# Minibinder mutations against a Bacteroides DUF4377 domain-containing protein

Target sequence: MFFLVVAMLLCRGVAYAYSPSANDPISKSGGIEQDIPPPHIPPPPLPSQIFLHVGEISETPYPMIGAMVWECDNPPVGIEQEESYIFGTMIILRIKGVAAGRYQVDMKWYNPLNPGQPPLGRQTIEVIVQPWP

Starting binder sequence: GKHISFQRNPDEKKLFGVKIIKRQLELAKEEGVMDKVFLLELGDLFKDNEEKKKVIDDIIESGEASEEEIEVLEKFVDEYEEELKRR

Modelled complex:
């Protein structure tokens, strides 16, 4: 009986420490006023360019930071976003090239648990869609 | 087309966010590490429930969570998911 209790306490005594993200500047200042909201945490950068052929889907992994996601913001007609998915510790952004061309695609970084909230970050990427030979 | 599947309603977007949160909790139990951005977002998600928010805030302040505390967070998320599905 004592060994079982000790084993359970030892397993439950393992501390799960959180790791400060390299993109999460944790600072507390001793202000007089009410707490200021934590600073915005920068999104993981996407590649500045994505190359595909017509009909192909680009898959771009990025690390999970909270529940935040990258999503196309009103993509041009030649670009469609496919459903993202979780793979391991990453989220996979999926962009389909529908028509040949060079597109500037606005990406928004937002919390899907608060979809009406303004995006917390943005990046414009260039998507180059080539015809098949 | 007004009913494009990729333009999900807000509740469908929230369900994907729940998938991410559950995965983050699984990783916390497997690797013993949690993302602070994740904890802050959980606190915001439950900001209108003082009891749940306090559990999350205590974890943030201490800098660590026991397996029992992570399992409590999993229960909070499961309850939230069920509420979303009832809409």
């Amino acid at each position: 009986m004592f060994f079982l209790v000790v084993a359970m306490l030892l397993c439950r005594g393992v501390a799960y420490a959180y790791s400060p993200s390299a993109n999460d500047p944790i600072s507390k200042s001793g202000g007089i006023e009410q707490d200021i909201p934590p600073p915005h945490i920068p999104p993981p950068p996407l590649p500045s360019q994505i190359f595909l052929h017509v009909g192909e889907i680009s898959e771009t992994p990025y690390p999970m930071i909270g529940a935040m996601v990258w999503e196309c913001d009103n993509p041009p007609v030649g670009i469609e976003q496919e459903e993202s998915y979780i793979f391991g510790t990453m989220i996979i952004l999926r962009i389909k090239g529908v028509a040949a061309g060079r597109y500037q695609v606005d990406m928004k970084w937002y919390n899907p648990l608060n979809p009406g909230q303004p995006p917390l970050g943005r990046q414009t990427i260039e998507v180059i869609v080539q015809p098949w030979p | 087309g007004k009913h494009i599947s990729f333009q999900r309603n807000p509740d469908e977007k929230k369900l994907f966010g729940v998938k991410i949160i559950k995965r983050q909790l699984e990783l916390a139990k497997e690797e013993g590490v949690m993302d602070k951005v994740f904890l802050l977002e959980l606190g915001d998600l439950f900001k209108d429930n003082e009891e749940k928010k306090k559990v999350i805030d205590d974890i943030i302040e201490s800098g660590e969570a026991s397996e029992e505390e992570i399992e409590v967070l999993e229960k909070f998320v499961d309850e939230y998911e069920e509420e979303l599905k009832r809409r």

All structures and outcomes described here are computed predictions rather than laboratory measurements.

## K14N + E41M + D44Y

This candidate comes out behind the parent sequence in the prediction. Binder K14 rests against target L113 and P115 and shares a backbone hydrogen bond with P112, whereas N14 only grazes them. Binder M41 extends to target M68 and N111, but lacks the hydrogen bond that E41 makes to the A67 backbone. Position 44 skims target N114 either way. Both lost hydrogen bonds could matter, though no mutation can be singled out.

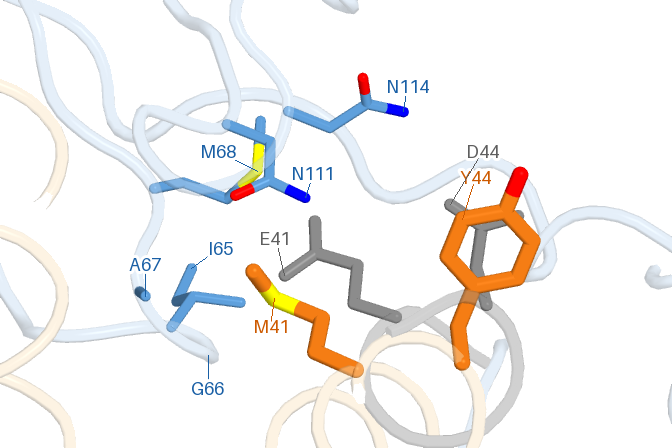
E41M and D44Y near target G66, A67, M68, N111 and N114, with old side chains gray, new ones orange and target residues blue. Here and below, any dashes link polar atoms that lie close in one sampled model; the discussion ignores those that don't recur across predictions.

## K13N

The prediction puts K13N level with the parent sequence. Binder K13 forms a salt bridge with target E71 but also sits near the positive K108. Asparagine gives up both the attraction and the repulsion and hydrogen-bonds to target Y110, so the changes may roughly cancel.

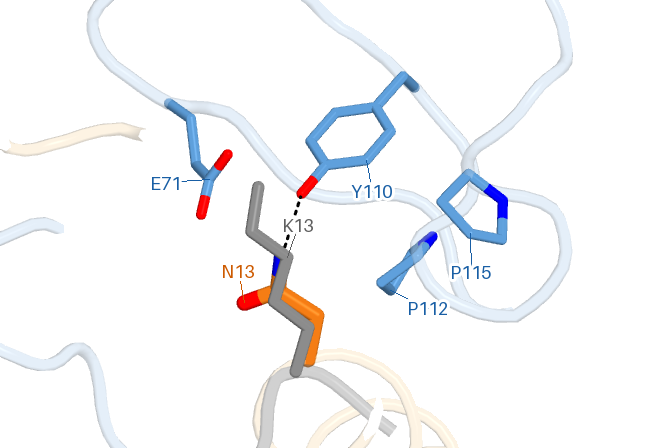
K13N with target E71, Y110, P112 and P115.

## V37E

V37E comes out about even. Binder V37, in the second helix, lies against target I65 and G66, while glutamate meets I41 as the binder moves. The new contact may compensate for the old ones.

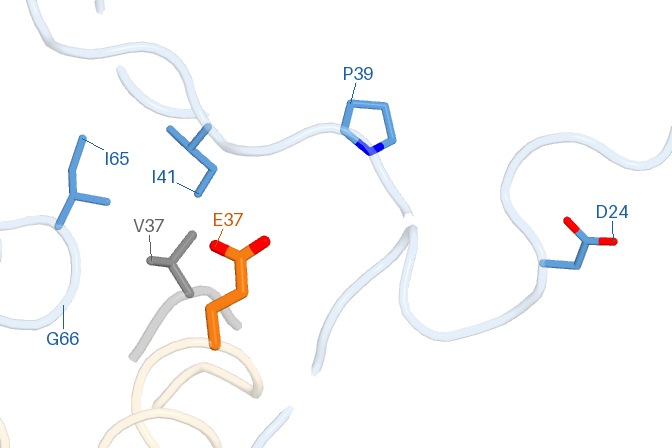
V37E with target I41, I65 and G66.

## F16N + Q24F + D35E

Together these mutations fall behind in the prediction. Binder F16, in the first helix, covers target V69, S84, Y85 and I86. The small, polar N16 finds no lasting contact, and binder I20 also loses target I86. Binder F24 still touches target M64, but neither it nor E35 keeps the hydrogen bond that its predecessor makes to the G66 backbone. Lost hydrophobic burial and lost hydrogen bonds are both plausible causes.

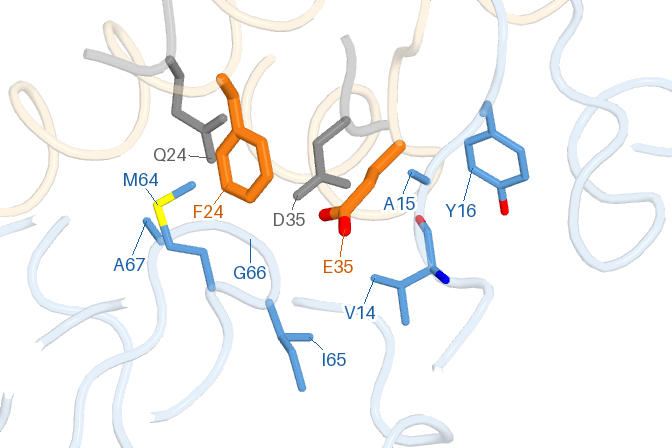
Q24F and D35E with target Y16, M64 and G66.

## L45Y

L45Y comes out behind. Binder L45 only brushes target L113, while tyrosine settles against it, and binder F38 gains contact with target G66 in an altered pose. These added contacts do not explain the setback.

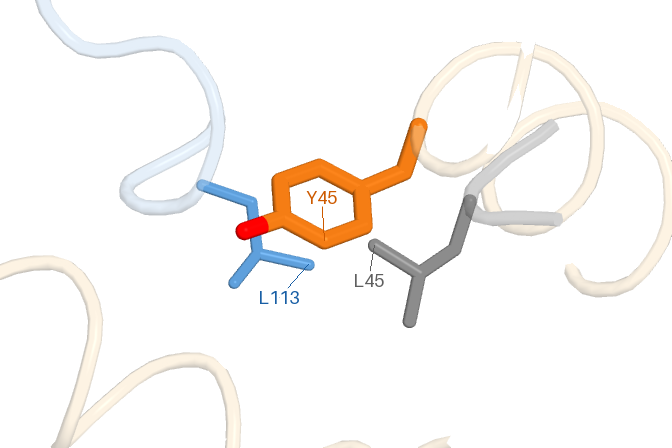
L45Y beside target L113.

## K13R

With K13R, the prediction is essentially unchanged. Arginine keeps both the salt bridge to target E71 and the like charge near K108, consistent with a neutral swap. Neither replacement at binder position 13 is carried forward.

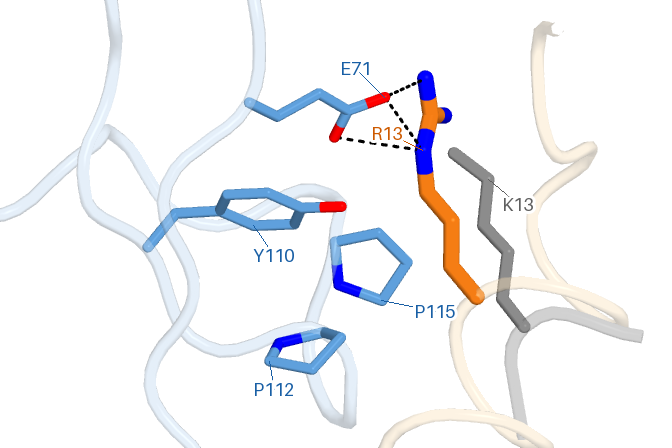
K13R with target E71, Y110, P112 and P115.

## I20F

This candidate lands far behind the parent sequence. Binder I20 sits among target M64, A67, I86 and I91. Phenylalanine keeps I86 and I91 but trades M64 and A67 for V69, and binder F16, a helical turn away, loses target Y85 and I86. The rigid ring is probably too bulky here and disturbs its neighbour's fit.

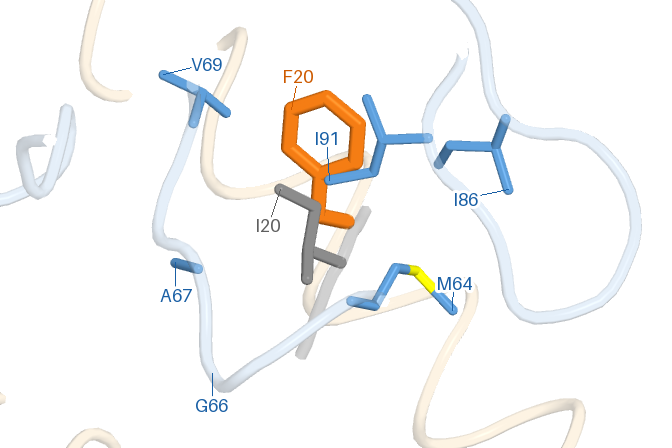
I20F among target M64, A67, V69, I86 and I91.

## K29F

K29F finishes level in the prediction. Neither side chain at this first-helix position holds a contact with the target, which may explain the indifference. A salt bridge appears between binder K36 and target D24 without a clear benefit.

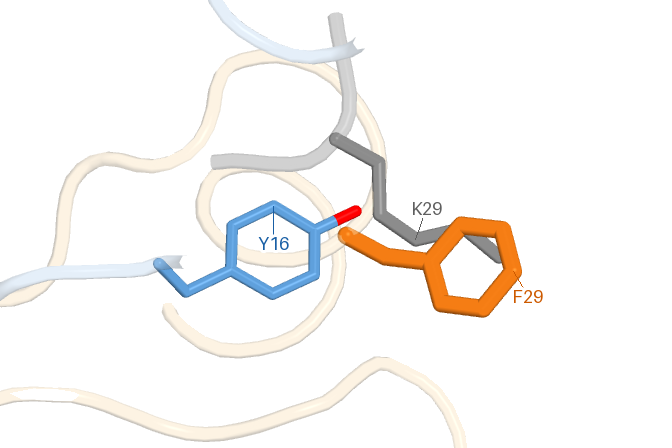
K29F with target Y16.

## E41Q

E41Q comes out ahead and becomes the parent sequence. Binder Q41 keeps the hydrogen bond to the target A67 backbone, although it fits less closely against G66 and A67. The binder also resettles, bringing its I21 against target A67. A neutral amide may suit this uncharged loop because it can hydrogen-bond without the cost of partly burying a charge. The methionine tried earlier is also neutral, but offers no equivalent polar group.

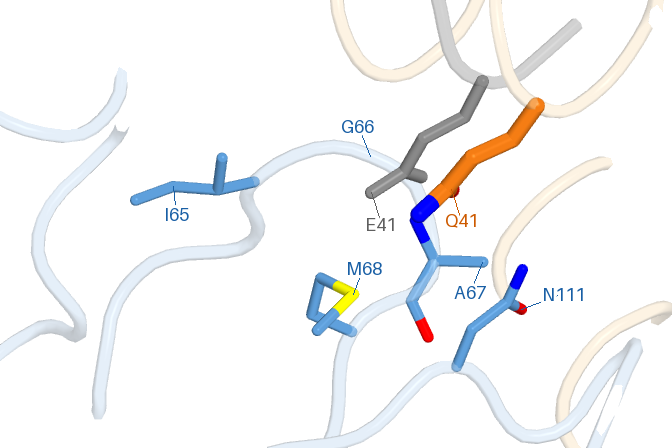
E41Q with target G66, A67, M68 and N111.

## Q7S + F38L + L39E

The prediction places this candidate ahead, and all three mutations join E41Q in the parent sequence. Binder S7 gives up the faint contacts of Q7 with target E71 and P75. Binder L38 lies against target G66 as F38 does, and position 39 has no persistent contact before or after.

The larger differences are elsewhere. Binder F6 now meets target Q81, binder K13 meets P115 and binder Q24 meets G66, while binder I21 leaves A67. The gain may come from this reseating, but it cannot be assigned to any one mutation.

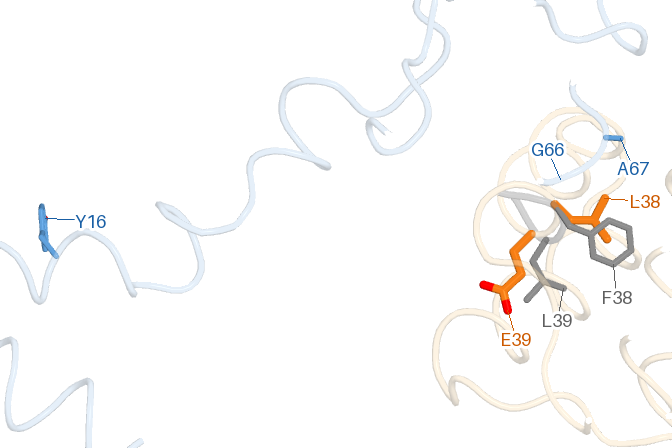
F38L and L39E with target Y16, G66 and A67.

## R23L

R23L drops behind the updated parent sequence. Binder R23 lies along target M64 and I86 and hydrogen-bonds to the G88 backbone, whereas leucine keeps only M64. Arginine probably suits this site because its long stem covers hydrophobic surface while its polar tip reaches the backbone.

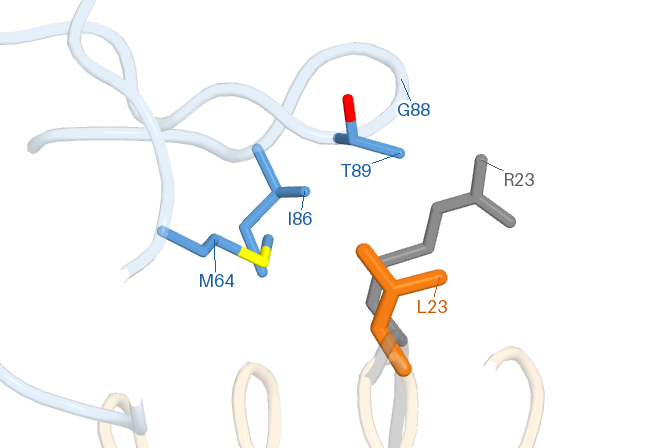
R23L with target M64, I86, G88 and T89.

## F16Y + D35G + L38V

This combination comes out far behind, and the binder can no longer be placed reliably on the target. In the parent sequence, binder F16 occupies a largely hydrophobic patch that includes target V69, I86 and I91, binder D35 hydrogen-bonds to the target G66 backbone, and binder L38 touches G66. Tyrosine adds a hydroxyl, glycine removes a side chain and loosens the loop, and valine is less suited to a helix. Any of these could contribute, but there are no dependable new contacts to distinguish them.

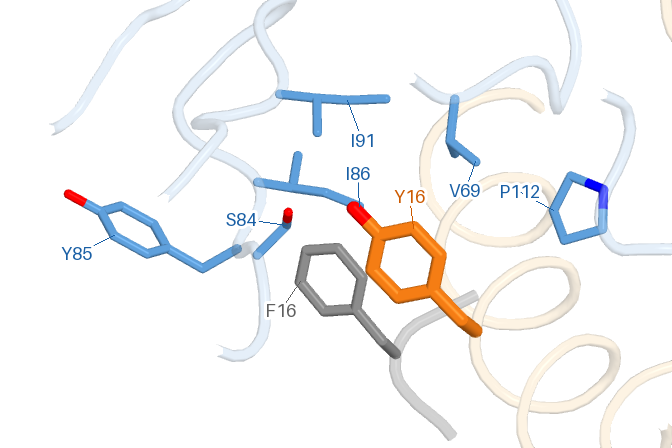
F16Y with target V69, S84, Y85, I86 and I91.

## I4S + R8K + L40E

These mutations leave the prediction about where it was. Binder loop positions 4 and 8 have no stable target contact in either form, and E40 loses only a glancing touch on target P39. Binder Q41 also loses contact with target M68, at no evident cost. The mutated positions appear peripheral.

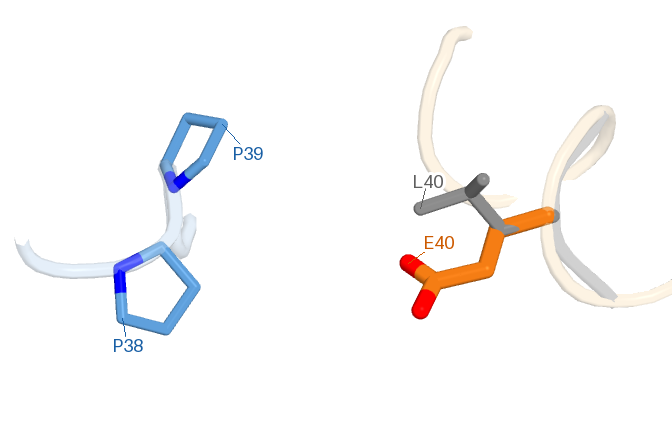
L40E near target P38 and P39.

## K2I + I20L + Q24N

The candidate ties with the parent sequence and is not carried forward. Binder I2 drops the faint contacts of K2 with target Q81 and E82. Binder L20 meets the same target residues as I20, unlike the earlier phenylalanine. Binder N24 preserves the contacts with target M64 and G66, including the backbone hydrogen bond.

Elsewhere, gains such as a hydrogen bond from binder D44 to target N114 accompany losses such as binder F6 leaving target Q81. Preserved chemistry at positions 20 and 24 probably explains the tolerance.

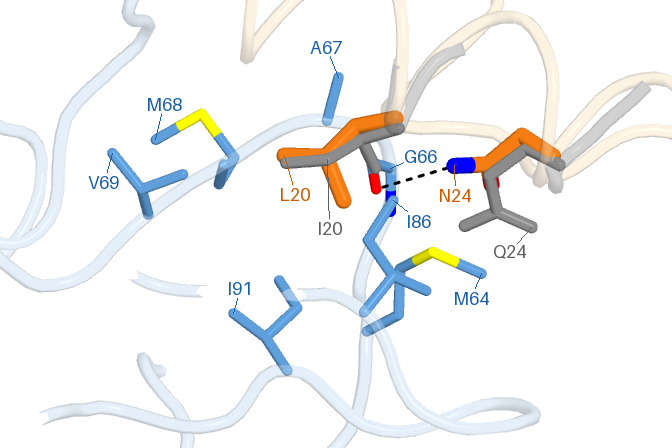
I20L and Q24N with target M64, G66, A67, I86 and I91.

## L40E

On its own, L40E comes out neither ahead nor behind. The binder again loses its slight contact with target P39, supporting the view that position 40 contributes little.

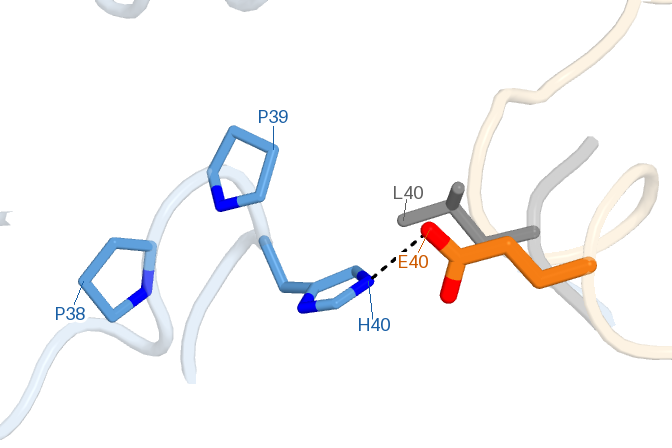
L40E with target P38, P39 and H40.

## L27V

L27V falls far behind in the prediction. Both binder side chains touch target T89, but the pose changes. Binder Q24 loses its close fit against target G66, binder D35 loses its hydrogen bond to that residue, and binder V37 leaves target I65. A new hydrogen bond from binder Q41 to the target G66 backbone does not make up the difference. Valine is shorter and branches next to the backbone, so it may change how the first helix sits and unsettle the nearby contacts.

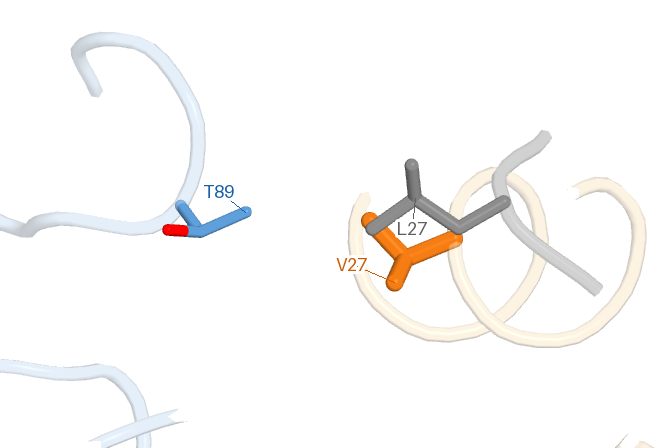
L27V beside target T89, with the old binder overlaid on the new pose.

## The final design

The best design overall carries Q7S + F38L + L39E + E41Q. It comes out far ahead of the starting binder, with a confidently predicted interface.

Final binder sequence: GKHISFSRNPDEKKLFGVKIIKRQLELAKEEGVMDKVLELQLGDLFKDNEEKKKVIDDIIESGEASEEEIEVLEKFVDEYEEELKRR

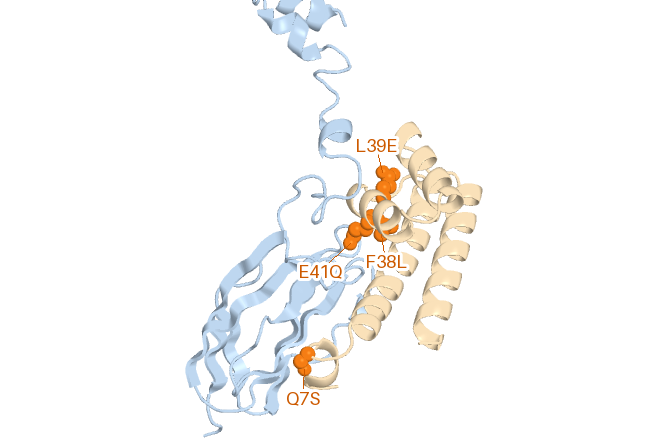
The whole final complex, with the target pale blue, the binder pale orange and side chains that differ from the start as orange spheres.

## What this target wants from a binder

The predictions favor a first helix that covers the target's hydrophobic surface at M64, A67, V69, I86 and I91. On the binder, this means a medium-sized aliphatic residue at 20, isoleucine or leucine, and probably phenylalanine at 16, although that position is only changed in combinations. Leucine is preferred at 27, beside target T89.

Around this patch, the predictions favor polar side chains that reach the target's loop backbone: binder R23 to G88, binder Q24 (or N24) and D35 to G66, and binder Q41 to A67. The preferences for arginine at 23 and for glutamine over glutamate at 41 each rest on a single mutation. Binder positions 13, 29, 37 and 40 tolerate the replacements tried.

The predictions argue against phenylalanine at binder position 20, valine at 27, leucine at 23 and tyrosine at 45. They also disfavor combinations that strip away hydrogen bonds to the target's G66 and A67 backbone. Extra contacts alone do not reliably improve predicted binding.